User: The target is a DUF177 domain-containing protein from a Bacteroidales bacterium: MKDKRFNIPIATLSEGGHHYDFHLDRSFFEELEREEILDSDIDATVDINRRGDHYEILFRTEGEITVECHRCLDPLKLPVEAEYDIKVTYGEDYDDSKDGLLIIPDESRDLDVAPILADTVQLTIPMRAVHPEGECNPEMEARISE

The starting binder is: NKYEIILEVVEEVLKEKGLENLSEADKRKLYIYTRMRIRGAKLSRERPPGFRSEPISLEIYDEAFERAREAIKQQ

Computed backbone of the complex, before any changes:
Amino acid sequence: MKDKRFNIPIATLSEGGHHYDFHLDRSFFEELEREEILDSDIDATVDINRRGDHYEILFRTEGEITVECHRCLDPLKLPVEAEYDIKVTYGEDYDDSKDGLLIIPDESRDLDVAPILADTVQLTIPMRAVHPEGECNPEMEARISE
Amino acid sequence: NKYEIILEVVEEVLKEKGLENLSEADKRKLYIYTRMRIRGAKLSRERPPGFRSEPISLEIYDEAFERAREAIKQQ
Repeated sequence: MKDKRFNIPIATLSEGGHHYDFHLDRSFFEELEREEILDSDIDATVDINRRGDHYEILFRTEGEITVECHRCLDPLKLPVEAEYDIKVTYGEDYDDSKDGLLIIPDESRDLDVAPILADTVQLTIPMRAVHPEGECNPEMEARISE
Repeated sequence: NKYEIILEVVEEVLKEKGLENLSEADKRKLYIYTRMRIRGAKLSRERPPGFRSEPISLEIYDEAFERAREAIKQQ
């Protein structure tokens, strides 16, 4: 993300809690090249609790997105409401392989929360994101079935 | 359609790699990140998916993506 608003200088944070508000609109996902998201109206918060070299971070996203219906390909509006909490600590290499734990290199001064926020939104999209029964575009549905 | 192909490819990859016993939440991560890449998202080996499962290596993500992309092209 080129937008520095999402790059939090975590190395400079005082001990204790810090709060950030963001709005994730269409341009946010476009800049991240997340083409699955056709439109977005998401309010996001990031709450960071620093304790020494450890950060406890709560990501909250709430709002609505537009994606492609997996059946008829027309736009589909989906609600989003998600919370994710992670612990961030320092280590030799970047490692996000364990759910709920992020290891960043010892020399890191910043944390870019933009890709994390985008992921929290996109992980809410169902594996089969489709319109309710009978609400798909019949013309498109017939073509897909053929 | 491409979404059904992605589901099928991911299931095949998990079976071939001996990962069919992972939790549904972990398997879902492979599917969603594969779908994200098919829909244009760029994921870097230096910054892998932010919420991936440990047993699912970057090579497995790459294989799922390439196979899904190829299968969709041939439809």

How does it sit?

Advisor: The binder's first helix meets the target's Glu68, His70 and Arg128. Its second helix lies against the target's helical Asp119, Gln122 and Leu123 and the loop that follows, while a long binder loop reaches toward the target's Ser97. All structures and outcomes here are computed by structure prediction, and no binding has been measured.

User: Substitutions are always in the binder, and the partners I name are the target's. The first step puts lysine in place of Arg35 and aspartate in place of Glu54. Arg35, in the second helix, forms a salt bridge with Glu36, hydrogen-bonds to the Pro126 backbone and touches His70 and Ile125. Glu54, in the loop, pairs with Ser97 and Lys98.

Advisor: Predicted binding is much weaker, with no reliable placement of the binder. Both charges survive, so reach or hydrogen-bond geometry may matter.

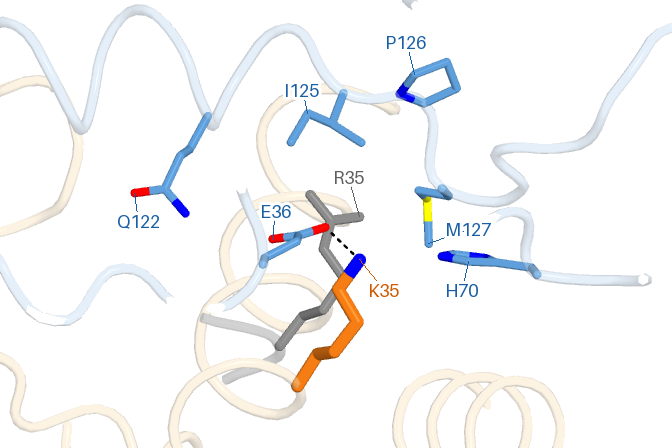
Lysine in place of Arg35 near the target's Glu36 and Pro126, with the old side chain gray, the new one orange and target residues blue. Only one of the repeated predictions is pictured each time, with dashes for its possible hydrogen bonds; the discussion ignores those that don't recur across predictions.

User: What about threonine in place of Leu7, isoleucine in place of Arg35 and tyrosine in place of Glu54? Leu7, in the first helix, rests against Arg128.

Advisor: Predicted affinity decreases sharply, and the binding mode is uncertain. Isoleucine cannot form Arg35's salt bridge, one possible cause among these changes.

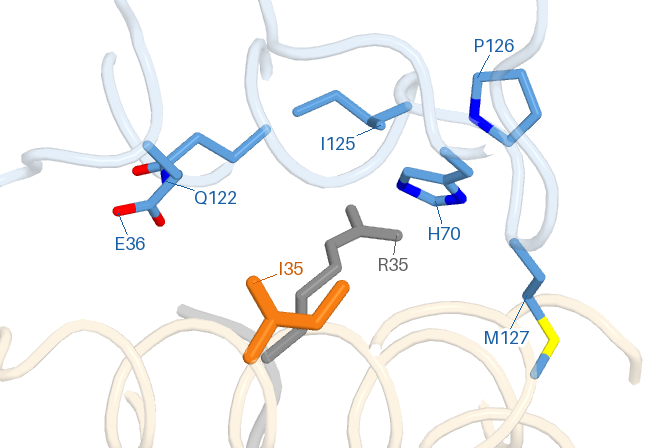
Isoleucine in place of Arg35, near the target's Glu36 and Ile125.

User: Next come alanine in place of Tyr3, isoleucine in place of Leu7 and tyrosine in place of Arg28. Tyr3, in the first helix, hydrogen-bonds to Glu68 and touches His70. Arg28, in the second, bonds to the backbone of Leu123 and Ile125.

Advisor: This is a far poorer predicted binder, without a dependable pose. Disturbing polar anchors on both helices may be too much.

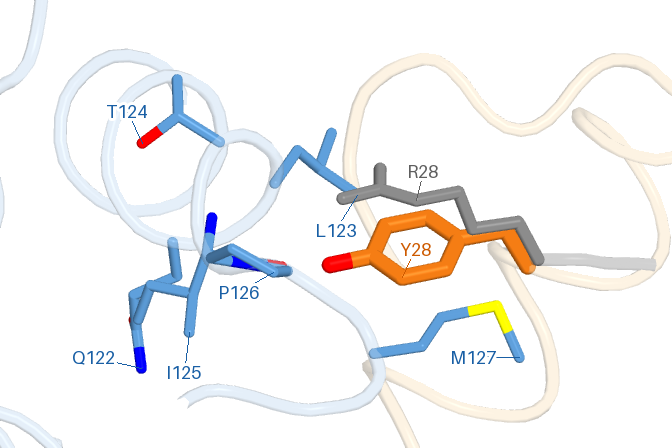
Tyrosine in place of Arg28, overlaid on the earlier pose near the target's Leu123 and Ile125.

User: And aspartate in place of Glu4, with phenylalanine in place of Tyr31? Glu4 pairs with Arg128, and Tyr31, in the second helix, touches Met127 and hydrogen-bonds to its backbone.

Advisor: The pair is predicted to destabilize the complex. Asp4 keeps the salt bridge and Phe31 still touches Met127, but the hydrogen bond goes with the hydroxyl, a plausible cost. The binder also loses contacts with the target's Asp99 and Asp119.

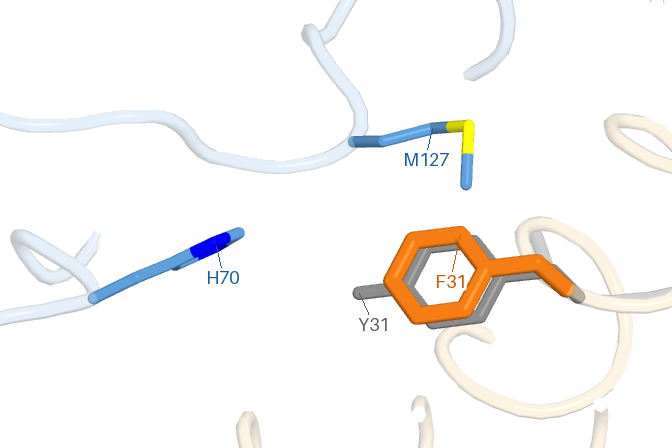
Phenylalanine in place of Tyr31, beside the target's His70 and Met127.

User: Suppose we combine aspartate in place of Tyr3, phenylalanine in place of Tyr31 and aspartate in place of Glu54, the residues meeting Glu68, Met127 and Lys98.

Advisor: Predicted binding is far weaker, and no trustworthy pose emerges. Asp3 would bring a negative charge toward the target's Glu68, perhaps compounding the loss of Tyr31's hydroxyl.

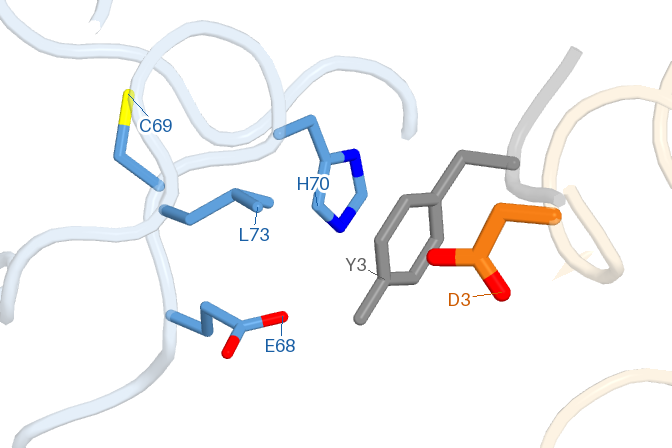
Aspartate in place of Tyr3, near the target's Glu68 and His70.

User: How about phenylalanine in place of Arg35, leucine in place of Pro48 and arginine in place of Glu54? Pro48, in the loop, only grazes Asp96.

Advisor: These are predicted to destabilize the complex greatly, leaving its arrangement unclear. Phe35 cannot pair with the target's Glu36, and Arg54 might repel its Lys98.

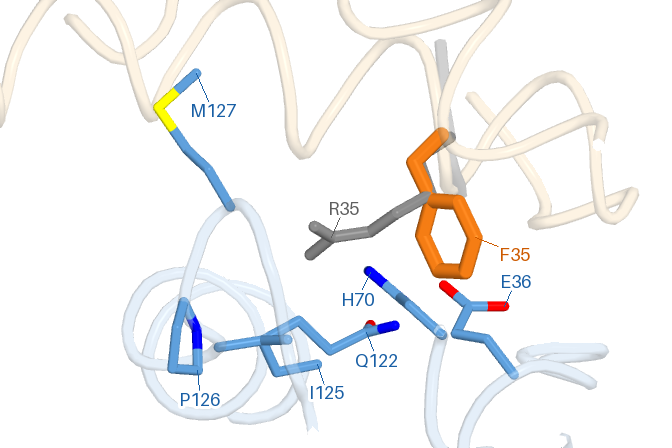
Phenylalanine in place of Arg35, near the target's Glu36 and His70.

User: Take tyrosine in place of Gly40 and histidine in place of Ala41. Both loop residues brush the stretch from Glu33 to Glu35.

Advisor: Predicted affinity decreases steeply, with no credible pose. Such faint contacts don't explain it, though the loop may need glycine's flexibility just after the helix.

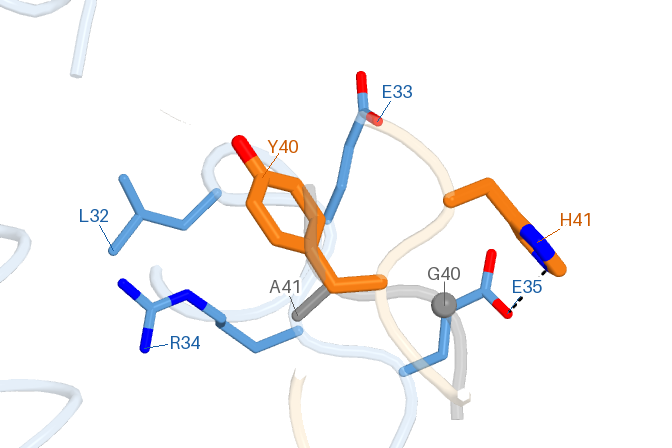
Tyrosine in place of Gly40 and histidine in place of Ala41, near the target's Glu33, Arg34 and Glu35.

User: Now histidine in place of Lys29, glutamine in place of Arg35 and valine in place of Phe51. Lys29, in the second helix, pairs with Asp99, and the loop's Phe51 touches Ile116.

Advisor: The variant is predicted to bind much more weakly and cannot be placed reliably. Glutamine is polar but uncharged, so losing Arg35's pairing with the target's Glu36 is again a suspect.

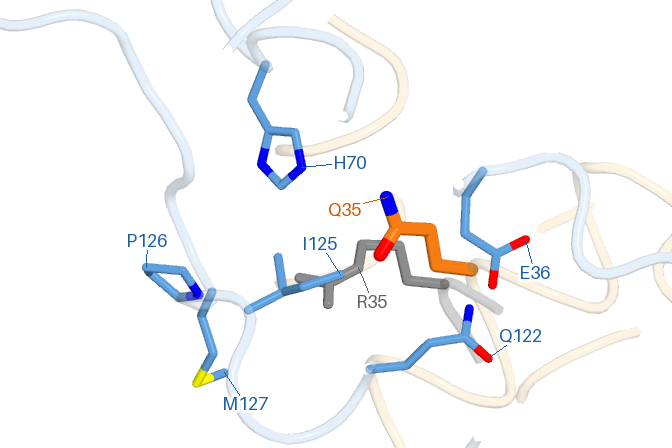
Glutamine in place of Arg35, near the target's Glu36 and Gln122.

User: What of isoleucine in place of Leu7, methionine in place of Tyr33 and isoleucine in place of Arg52? Tyr33, in the second helix, bonds to Asp119 and touches Leu123. The loop's Arg52 lies against Ser97.

Advisor: Predicted binding is much weaker. Ile7 still meets the target's Arg128, but Met33 finds no lasting partner, Ile52 only skims Asp96 and Ser97, and Lys29's salt bridge disappears. The combined loss probably matters.

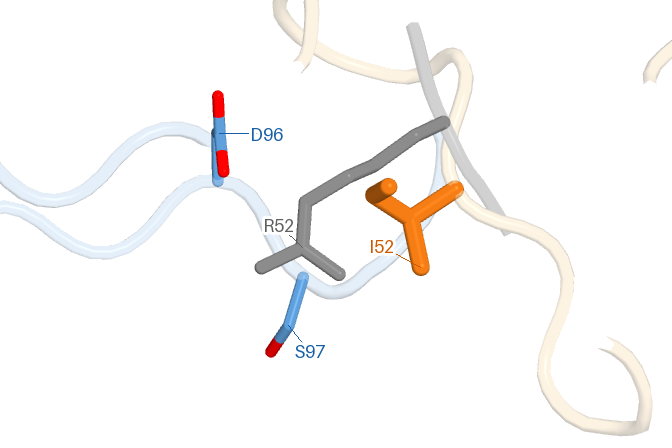
Isoleucine in place of Arg52, beside the target's Asp96 and Ser97.

User: Consider phenylalanine in place of Leu7, arginine in place of Lys29 and glutamate in place of Tyr31, which contact Arg128, Asp99 and Met127 respectively.

Advisor: It is a much poorer predicted binder, with an unresolved pose. Glutamate offers neither a ring for the target's Met127 nor a donor for its backbone, which may contribute.

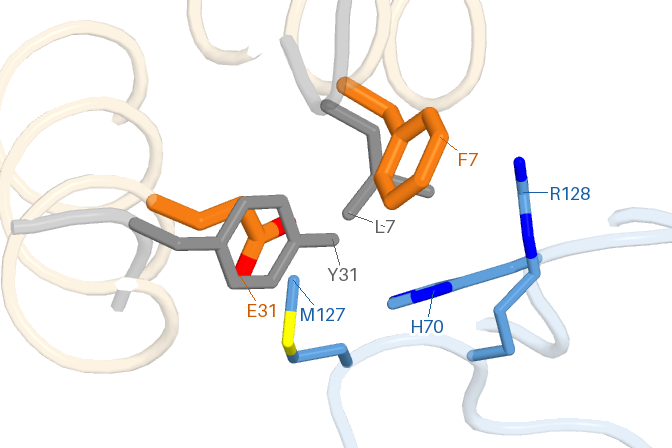
Phenylalanine in place of Leu7 and glutamate in place of Tyr31, near the target's His70, Met127 and Arg128.

User: And methionine in place of both Arg28 and Arg35, which bond to the backbone between Leu123 and Pro126?

Advisor: Predicted affinity decreases greatly, and no convincing complex forms. Methionine retains much of the length but donates no side-chain hydrogen bonds, suggesting that this stretch needs polar partners.

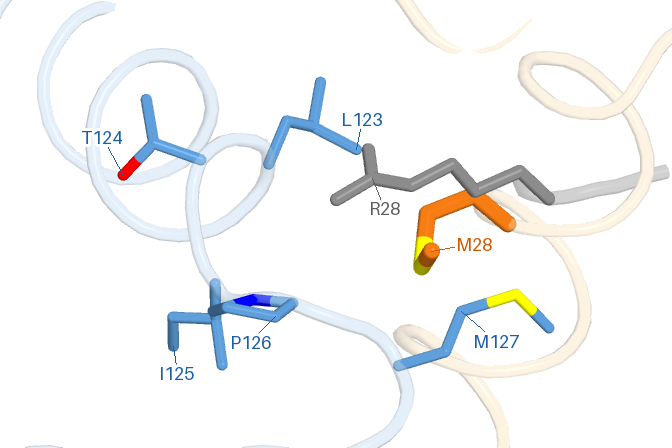
Methionine in place of Arg28, near the target's Leu123, Ile125 and Met127.

User: Another step has glutamine in place of Arg28, glutamate in place of Arg39 and lysine in place of Arg52. Arg39 ends the second helix, against Glu36.

Advisor: This is predicted to bind more weakly. The binder shifts, Gln28 touches the target's Met127 without the backbone bonds, and Lys52 moves to Asp99. Glu39 sits against the target's Glu36, where like charges probably clash.

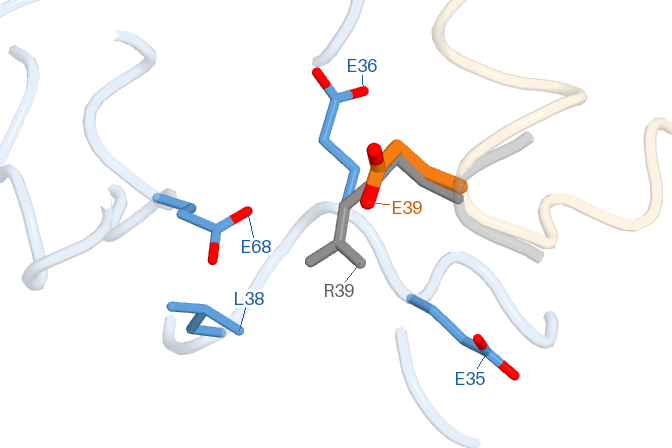
Glutamate in place of Arg39, near the target's Glu35, Glu36 and Glu68.

User: What about glutamate in place of Lys29, threonine in place of Met36 and tyrosine in place of Pro48? Met36, in the second helix, rests against Gln122.

Advisor: The set is predicted to destabilize the complex severely, and the pose is doubtful. Glu29 could repel the target's Asp99, while threonine may be too short for Gln122.

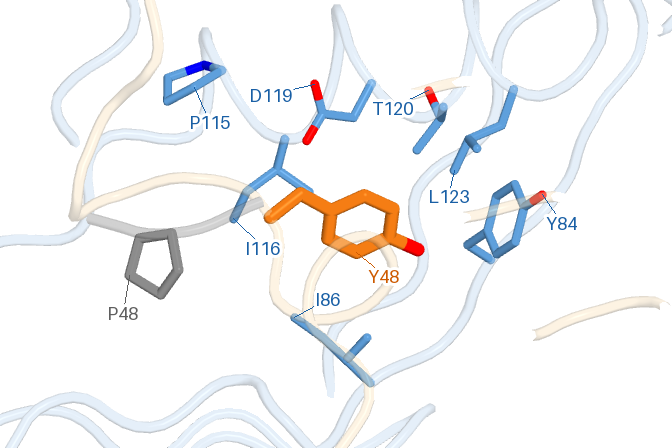
Tyrosine in place of Pro48, overlaid on the earlier pose near the target's Tyr84, Ile116 and Asp119.

User: Then asparagine in place of Lys2, glutamate in place of Leu7 and tyrosine in place of Met36? Lys2, in the first helix, pairs with Glu68.

Advisor: Predicted binding is far weaker, with no settled placement. The salt bridge cannot survive, and a rigid ring may fit beside the target's Gln122 less well than methionine.

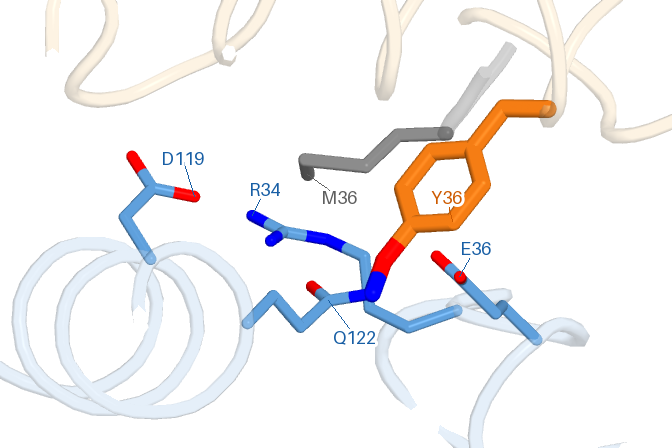
Tyrosine in place of Met36, near the target's Asp119 and Gln122.

User: Now asparagine in place of Arg28, threonine in place of Ile32 and isoleucine in place of Ala41. Ile32, in the second helix, touches Leu123.

Advisor: Predicted affinity increases, and this replaces the starting design as the current lead. Asn28 keeps a hydrogen bond to the target's Leu123 backbone, Thr32 still touches Leu123, and Ile41 makes only faint contact. Arg35 lets go of His70 and Pro126. Smaller side chains may seat the helix better, but the contacts don't clearly explain the gain.

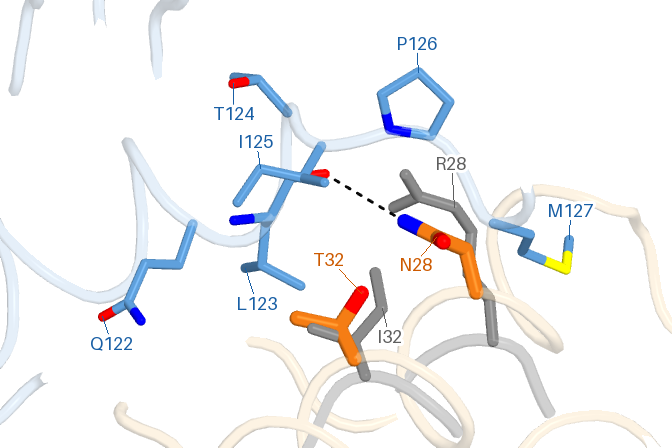
Asparagine in place of Arg28 and threonine in place of Ile32, near the target's Leu123, Ile125 and Met127.

User: On that lead, take proline in place of Lys42, glutamine in place of Pro49 and isoleucine in place of Gly50. In this loop, Lys42 now has no stable partner, Pro49 grazes Asp96 and Asp119, and Gly50 brushes Asp96.

Advisor: The design is predicted to bind more tightly and becomes the current lead. Pro42 touches the target's Glu33. Gln49 hydrogen-bonds to Asp96 and the backbone of Lys98, Gly100 and Leu101, while Ile50 nestles among Tyr84, Asp119, Thr120 and Leu123. This polar network and hydrophobic burial probably outweigh the lost salt bridges of Lys2 and Lys29 and the lost hydrogen bond of Tyr33.

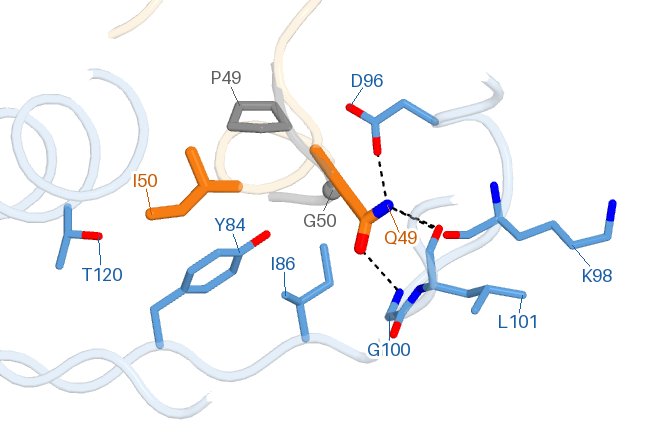
Glutamine in place of Pro49 and isoleucine in place of Gly50, with the old binder overlaid on the new pose near the target's Tyr84, Asp96 and Leu101.

User: Next are leucine in place of Arg39 and serine in place of Glu59. Arg39 now touches Glu36 and pairs with Glu68. Glu59, in the third helix, has no lasting contact.

Advisor: This is a better predicted binder, so both carry forward into the current lead. Leu39 keeps the contact with the target's Glu36 without the salt bridge, and Ser59 stays off the interface. The contacts leave the gain unexplained, although leucine may supply packing without the repulsion expected from glutamate.

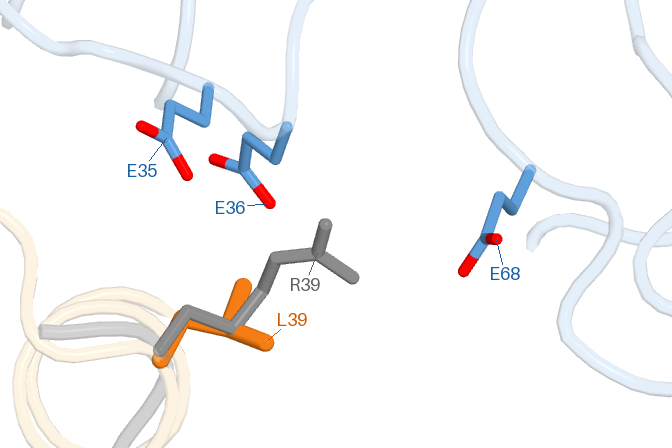
Leucine in place of Arg39, near the target's Glu36 and Glu68.

User: And lysine in place of Tyr3, with phenylalanine in place of Thr32? Tyr3 bonds to Glu68 and touches His70 and Leu73, while Thr32 meets Leu123.

Advisor: Predicted binding is weaker, so the current lead stands. Lys3 makes only glancing contact, and Phe32 spreads across the target's Asp119, Gln122 and Leu123. The binder shifts, and Asn1 and Tyr31 lose their hydrogen bonds to the target's backbone. The added bulk may displace the helix just as Tyr3's anchor is removed.

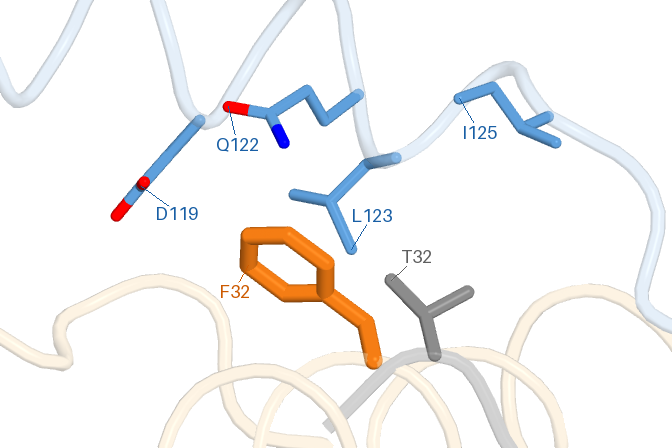
Phenylalanine in place of Thr32, near the target's Asp119, Gln122 and Leu123.

User: Which design is best overall?

Advisor: It is the one carrying Asn28, Thr32, Leu39, Ile41, Pro42, Gln49, Ile50 and Ser59, a far better predicted binder than the start, with a confidently modelled interface: NKYEIILEVVEEVLKEKGLENLSEADKNKLYTYTRMRILGIPLSRERPQIFRSEPISLSIYDEAFERAREAIKQQ

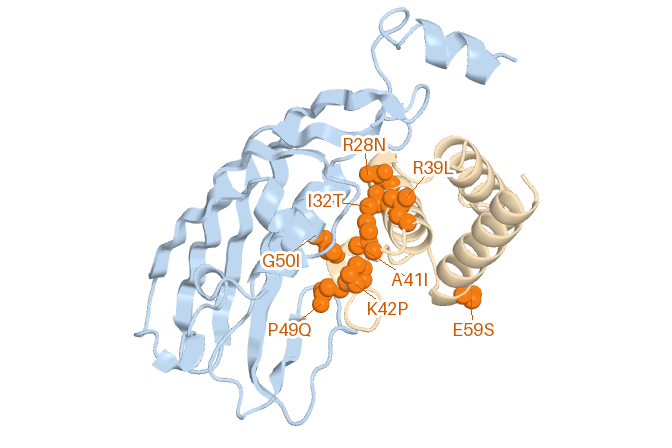
The final complex, with the target pale blue, the binder pale orange and side chains that differ from the start as orange spheres.

User: What does this target want from a binder?

Advisor: The predictions favor hydrogen bonds to its exposed backbone, supported by close packing. On the binder's helices, that means Asn28 bonding to the target's Leu123 and Ile125, Tyr31 bonding to Met127, and Arg35 pairing with Glu36 while bonding to Gln122. Tyr3 holds the target's Glu68 and His70, and Leu7 and Met36 cover Arg128 and Gln122. A modest side chain suits binder position 32, and leucine suits 39.

In the binder's loop, they favor an amide at 49 for the target's Asp96 to Leu101 stretch, and a branched hydrophobic residue at 50 against Tyr84 and Leu123.

They disfavor replacing the binder's Tyr3, Tyr31 or Arg35, adding bulk at 32 or 40, and placing acids beside the target's Glu36, Glu68 or Asp99. Since every step changes several residues, each single-position preference remains an inference.